# Mutating an antibody Fv against adenovirus E1B small T-antigen

The target is the E1B protein, small T-antigen, of Human mastadenovirus E: MEIWTVLEDFHKTRQLLENASNGVSHLWRFCFGGDLAKLVYRAKQDYREQFEDILRECPSLFDALNLGHQSHFNQRISRALDFTTPGRTTAAVAFFAFIFDKWSQETHFSRDYQLDFLAVALWRTWKCQRLNAIPATCRYSR

The starting Fv, with heavy (H:) and light (L:) chains each numbered sequentially: VH: EVQLQQSGAELVRPGASVKLSCTASGFTLSKYIMHWVKQRPEQGLEWIGRIYSSKGLIRYAPKFQDKATITADTSSNTAYLQLSSLTSEDTAVYYCTRTADGNPTKLAYWGQGTTLTVSS VL: DIQMTQTTSSLSASLGDRVTISCRASQDIFINVNWYQQKPDGTVKLLIYYASRLQSGVPSRFSGSGSGTDYSLTISNLEQEDIATYFCQQYYGIVYTFGGGTKVEIK

The predicted pose of the binder on its target:
Amino acid sequence: MEIWTVLEDFHKTRQLLENASNGVSHLWRFCFGGDLAKLVYRAKQDYREQFEDILRECPSLFDALNLGHQSHFNQRISRALDFTTPGRTTAAVAFFAFIFDKWSQETHFSRDYQLDFLAVALWRTWKCQRLNAIPATCRYSR
Amino acid sequence: EVQLQQSGAELVRPGASVKLSCTASGFTLSKYIMHWVKQRPEQGLEWIGRIYSSKGLIRYAPKFQDKATITADTSSNTAYLQLSSLTSEDTAVYYCTRTADGNPTKLAYWGQGTTLTVSS
Amino acid sequence: DIQMTQTTSSLSASLGDRVTISCRASQDIFINVNWYQQKPDGTVKLLIYYASRLQSGVPSRFSGSGSGTDYSLTISNLEQEDIATYFCQQYYGIVYTFGGGTKVEIK
């Protein structure tokens, strides 16, 4: 299934994010995660240093996560995301999986809430960029 | 058991200020986001703002930015809502609420409400 | 601010009826919707979160649905204890907003 087709559906987006996370074992991902989750997981590991650098430069992202500020998080994160090719989209999803892994180490919020929040952010940002053709900009994020 | 006990009914004159309280038991207030909600007859519910006191984060709805002040006292495990320059529009029931365990967007626990009447 | 509109302010139904309460957002809120029940004594209880998820301890006759700007709460089999006012609430924006409420009464 193409990654862009997955991102059209919130529930599939959420499932992909979960299946690419460190909270899912390698055996489970191999048996039930699907090829796309394996690809996203690999990209998450391959781009770890770049993702760490982005988070160091944007410390306010975690403030929005910790306050439940969905619209603010979406506004901040959309500037760092690029969905123009399947490869760039895979890296974008991998970045969200990386944020999930990092956030789960630092918060006592439930795993379900963390996945819901990040899946909404990913799903919404994809929808906004697909509709507007203006990179990293959504008219409602103003 | 999680409980939010709000202060008793208030009758105040226009132009005065009032400070409403919400005392938490069964949990440490500073570890949770606390919200205040206003309810006037026939107007439904209005969100006033929130405080995450352990993080030092406070947010108000713009309508209440110059009307309300939200504070918390960790030693008494109590959240406060202060309303200034009272008018008849401030006559309402005021609720404090706490977020659910593990989910800061769910207003899961509600106090009993405090009735404020602003009258001459 | 994101406005939440419940066009039906009150409705009457018989015990056992299926009741549906509607809520419309002024913009897409990406399923960031809670539903609350307020009993006549003022007691407020969370029923539904993320548009369709049932809060722990809430009877299964309550369900939520919707996407985009249009959301609904359904009571599949109205009971006496369900006499209350029901509010939708969005938490997508920085400012949380509620619908005007829908009061449910028994005929």

Every structure and every effect on binding described here is a computed prediction, not a measurement.

## Trial 1: H:Y52I + L:Y50D

What happens when isoleucine replaces H:Tyr52 in CDR-H2 and aspartate replaces L:Tyr50 in CDR-L2?

Result: The pair is strongly disfavored by the calculation, so the starting design remains the template, the best design so far. H:Tyr52 rests against target Leu67 and L:Tyr50 against target Asp116, but the mutant cannot be placed reliably. Repulsion between the aspartates is plausible, though neither mutation is tested alone.

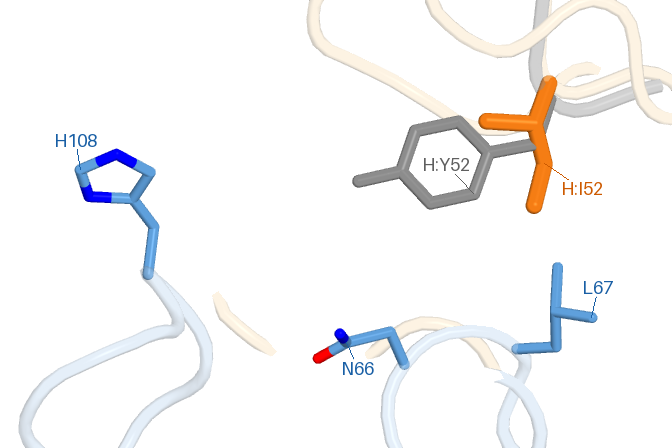
H:Y52I, with the old side chain gray, the new one orange, and target Asn66, Leu67 and His108 blue. Throughout, dashed lines are the polar contacts of just the one model drawn; the text goes by what most predictions agree on, which may be fewer bonds.

## Trial 2: H:N103S

How does serine fare in place of H:Asn103 in CDR-H3?

Result: The calculation is indifferent, and the template stands. Asparagine lies against target Tyr113, which serine only grazes. H:Gly102 loses a hydrogen bond to target Ser110 and H:Thr105 leaves target Tyr113, apparently at little cost.

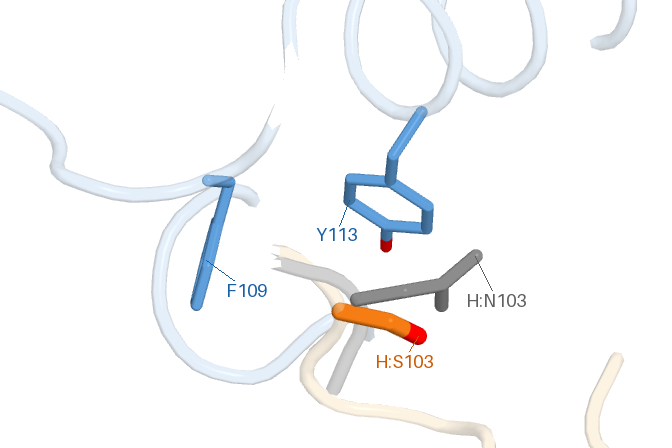
H:N103S beside target Phe109 and Tyr113.

## Trial 3: H:G102S

What follows when H:Gly102 in CDR-H3 becomes serine?

Result: This mutation is favored by the calculation and joins the template. Both backbone hydrogen bonds to target Ser110 persist. Elsewhere, H:Pro104 gains target Leu67, H:Thr105 moves from target Tyr113 to Gly68, and L:Ile31 reaches target Val120. Serine is less flexible than glycine and may settle the loop into a better fit.

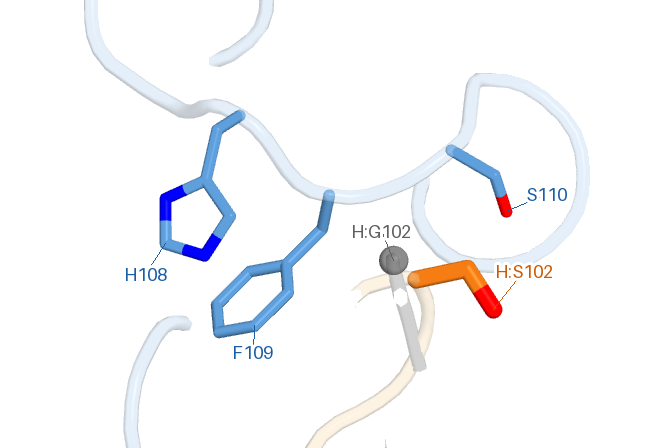
H:G102S with target His108, Phe109 and Ser110.

## Trial 4: L:I94A

Does trimming L:Ile94 in CDR-L3 to alanine matter?

Result: Alanine is neither favored nor disfavored, and is not kept. Isoleucine leans on target His72, whereas alanine just brushes target Ser71, His72 and Arg142. That packing seems to contribute little.

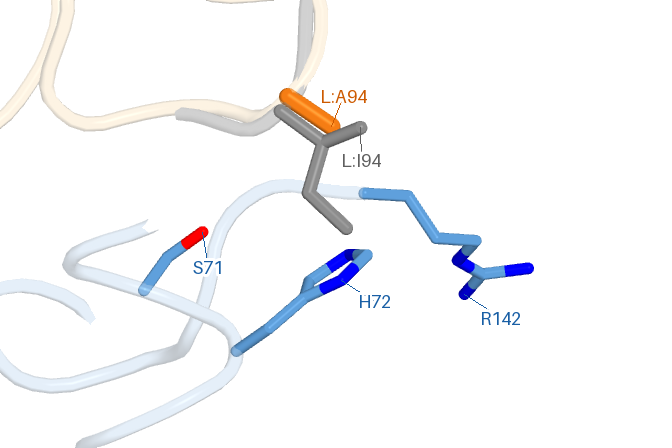
L:I94A near target Ser71, His72 and Arg142.

## Trial 5: H:N103V

What does valine do in place of H:Asn103?

Result: Valine is disfavored by the calculation, so asparagine stays. Contact with target Tyr113 survives, but H:Ser102 loses a hydrogen bond to target Ser110 and H:Pro104 loses target Leu67. H:N103S shed the same bond harmlessly on the earlier template, so the likelier cause is valine's branched side chain disturbing the loop's packing.

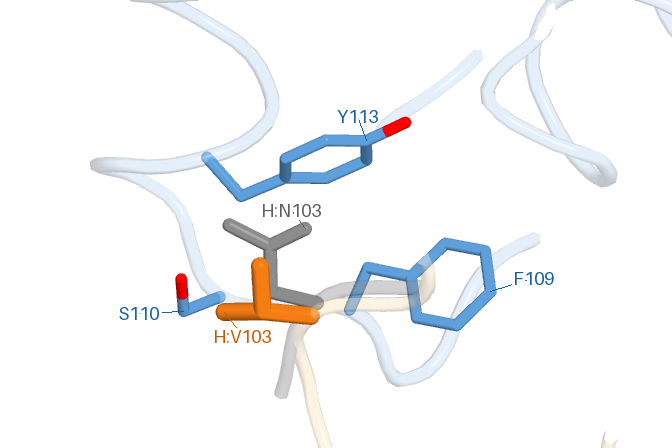
H:N103V with target Phe109, Ser110 and Tyr113.

## Trial 6: L:I94N

How does polar asparagine compare with L:Ile94?

Result: The two come out about even, leaving the template unchanged. Packing against target His72 gives way to hydrogen bonds with target Ser71 and the backbone of target Arg142. These may merely replace bonds to water.

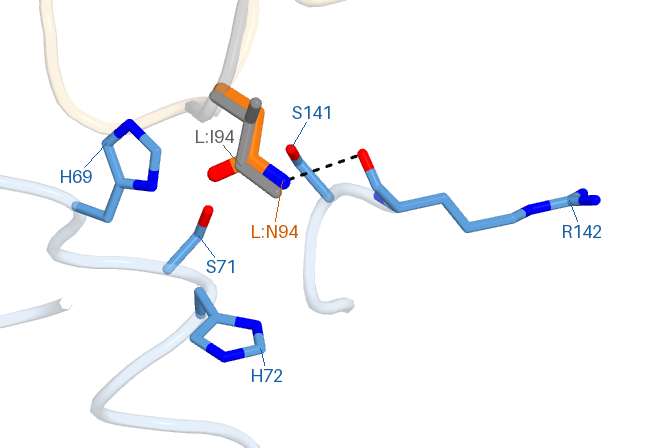
L:I94N among target His69, Ser71, His72, Ser141 and Arg142.

## Trial 7: H:N103I + L:Y92T

What if H:Asn103 becomes isoleucine while L:Tyr92 in CDR-L3 becomes threonine?

Result: The calculation strongly disfavors the combination, which is dropped. Threonine keeps the backbone bonds to target Ser71 but lacks tyrosine's packing on target Gln70 and Ser71 and its hydrogen bonds to target Asn74 and Arg124. Isoleucine still meets target Tyr113, with the same neighboring losses seen for valine. A few new contacts elsewhere do not compensate, and both mutations may contribute.

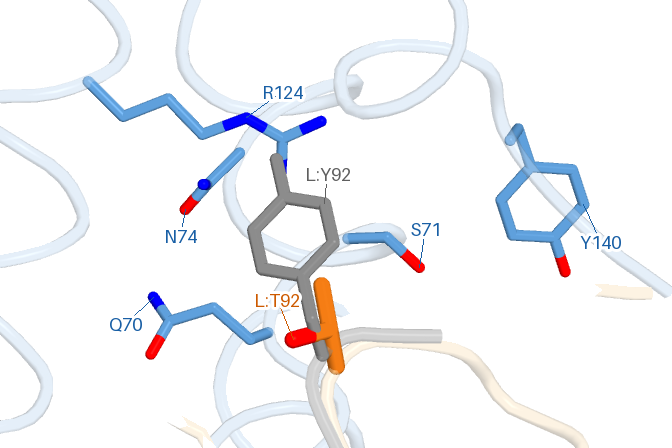
L:Y92T with target Gln70, Ser71, Asn74, Arg124 and Tyr140.

## Trial 8: H:P104V + L:Q27M

What comes of valine for H:Pro104 in CDR-H3 plus methionine for L:Gln27 in CDR-L1?

Result: The calculation shows no real preference, and neither is adopted. Valine covers target Leu67, Phe109 and Tyr113 as proline does, suggesting that another compact nonpolar residue can serve. Glutamine only skims target Arg139, and methionine finds no lasting partner.

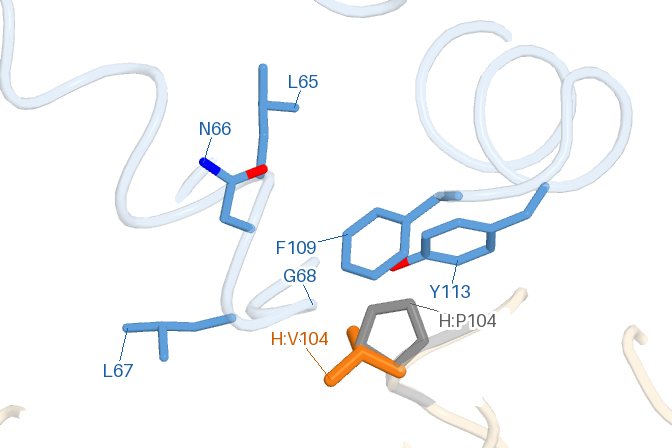
H:P104V with target residues including Leu67, Phe109 and Tyr113.

## Trial 9: H:D101S + L:I31P

How does the design respond to serine for H:Asp101 in CDR-H3 and proline for L:Ile31 in CDR-L1?

Result: Together they are favored by the calculation, and both enter the template. Heavy position 101 stays at the fringe of target His108 and Phe109. Proline keeps target Val120 but gives up Phe10.

Target Arg124 gains a salt bridge with L:Asp28 and a hydrogen bond to the L:Phe30 backbone, while losing its packing with L:Phe30. L:Tyr50 adds a bond to the target Asp116 backbone, and L:Tyr92 loses its bonds to target Asn74 and Arg124. Proline may reshape CDR-L1, but the credit cannot be divided between the mutations.

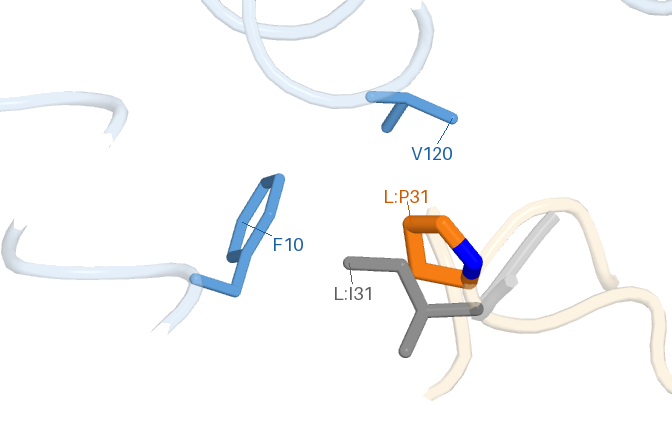
L:I31P beside target Phe10 and Val120.

## Trial 10: H:P104S

What is the effect of serine in place of H:Pro104?

Result: Serine is strongly disfavored by the calculation, and proline is retained. The mutant yields no trustworthy placement, so its contacts are unknown. Since valine was tolerated, the probable problem is a small polar group facing target Leu67, Phe109 and Tyr113, more than the loss of proline's ring.

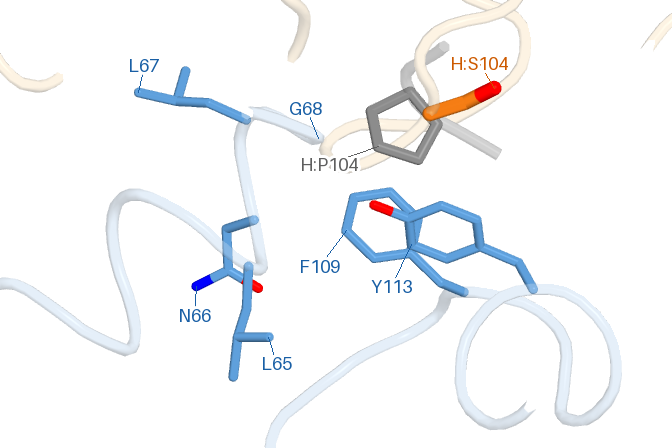
H:P104S laid onto the template's pose, with target residues including Leu67, Phe109 and Tyr113.

## Trial 11: L:Y50R

What does arginine change when it replaces L:Tyr50?

Result: The outcome is about level, so tyrosine stays. Arginine still lies against target Asp116 and trades tyrosine's hydrogen bonds for a salt bridge. It also approaches target Arg14, whose positive charge may cancel the benefit.

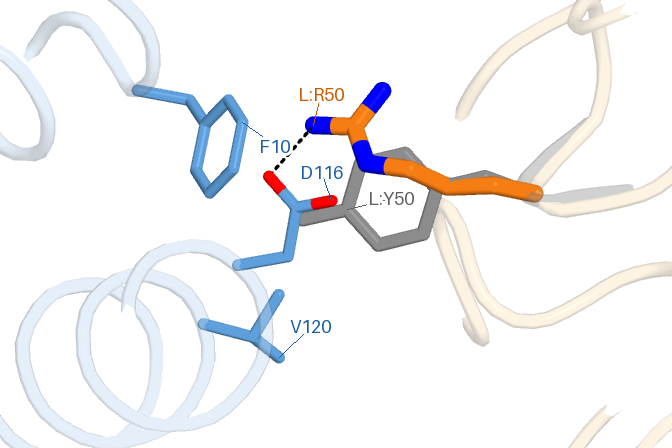
L:Y50R with target Phe10, Asp116 and Val120.

## Trial 12: L:I94V

How does shortening L:Ile94 to valine turn out?

Result: It is neutral in the calculation and is not carried forward. Packing shifts from target His72 to His69, and L:Phe30 picks up target Phe10. Alanine, asparagine and valine all point to a permissive position.

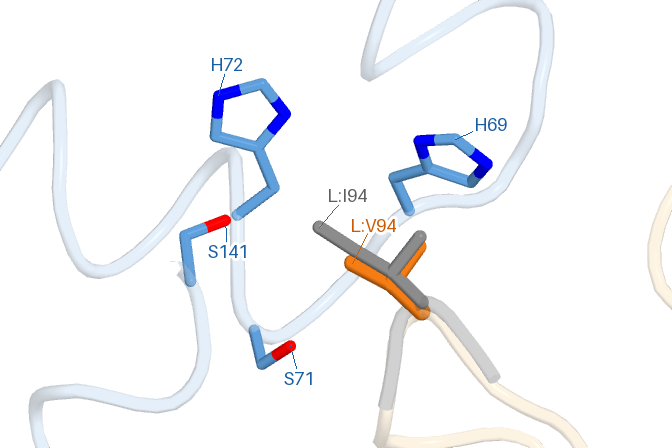
L:I94V near target His69, Ser71, His72 and Ser141.

## Trial 13: H:S101T

What happens when H:Ser101 becomes threonine?

Result: Neither residue is favored over the other, and the template keeps serine. Serine grazes target His108 and Phe109, threonine only Phe109. Small contact shifts elsewhere bring no net change, consistent with a peripheral site.

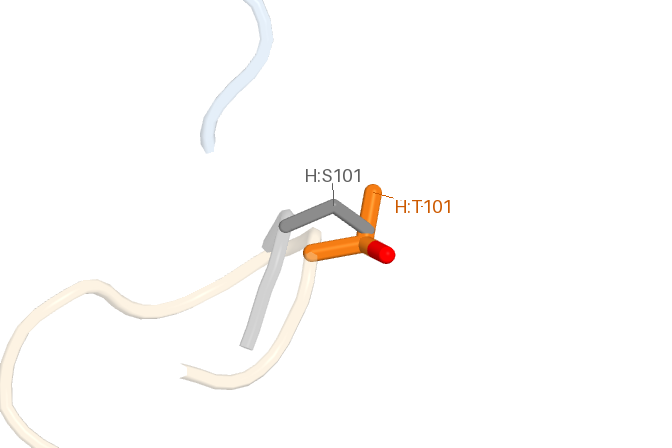
H:S101T, with no target residue near enough to draw.

## Trial 14: L:Y50H

How does histidine fare in place of L:Tyr50?

Result: Histidine is favored by the calculation and becomes part of the template. It sits against target Asp116 without tyrosine's hydrogen bonds, so its own contacts do not explain the gain. L:Asp28 gains a salt bridge to target Lys127 and L:Phe30 meets target Phe10. Perhaps the smaller ring lets the light chain seat better.

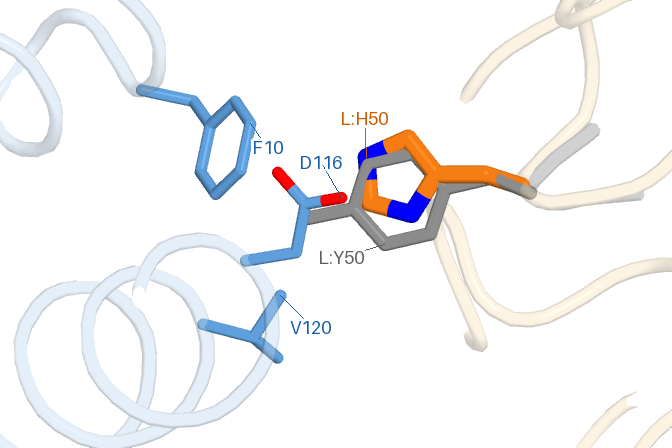
L:Y50H with target Phe10, Asp116 and Val120.

## The overall best design

H:D101S + H:G102S + L:I31P + L:Y50H is strongly favored over the start and has a confidently predicted interface.

Its sequence: VH: EVQLQQSGAELVRPGASVKLSCTASGFTLSKYIMHWVKQRPEQGLEWIGRIYSSKGLIRYAPKFQDKATITADTSSNTAYLQLSSLTSEDTAVYYCTRTASSNPTKLAYWGQGTTLTVSS VL: DIQMTQTTSSLSASLGDRVTISCRASQDIFPNVNWYQQKPDGTVKLLIYHASRLQSGVPSRFSGSGSGTDYSLTISNLEQEDIATYFCQQYYGIVYTFGGGTKVEIK

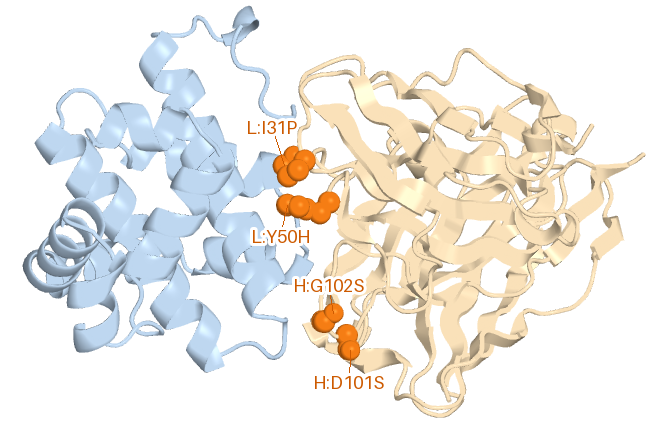
The whole final complex, with the target pale blue, the binder pale orange, and side chains that differ from the start as orange spheres.

## What this target wants from a binder

The predictions favor a compact nonpolar residue, proline or valine, at heavy position 104, against target Leu67, Phe109 and Tyr113. H:Ile33, H:Arg50, H:Tyr52 and H:Leu57 also surround target Leu67. Serine is preferred to glycine at heavy position 102, whose backbone pairs with target Ser110.

In the light chain, the favored design lays aromatic L:Tyr92 against target Gln70, Ser71 and Arg124, and L:Phe30 against target Phe10 and Trp123. Acidic L:Asp28 meets target Arg124 and Lys127, while L:Pro31, introduced alongside H:Ser101, covers target Val120. Target Asp116 takes a salt bridge from L:Arg53 and packs against light position 50, where histidine does best among the residues tried.

The predictions argue against serine at heavy position 104 and valine at 103. H:Y52I, L:Y50D, H:N103I and L:Y92T are suspect, though seen only in pairs. Light position 94 tolerates varied side chains, and an added hydrogen bond or salt bridge does not by itself improve predicted binding.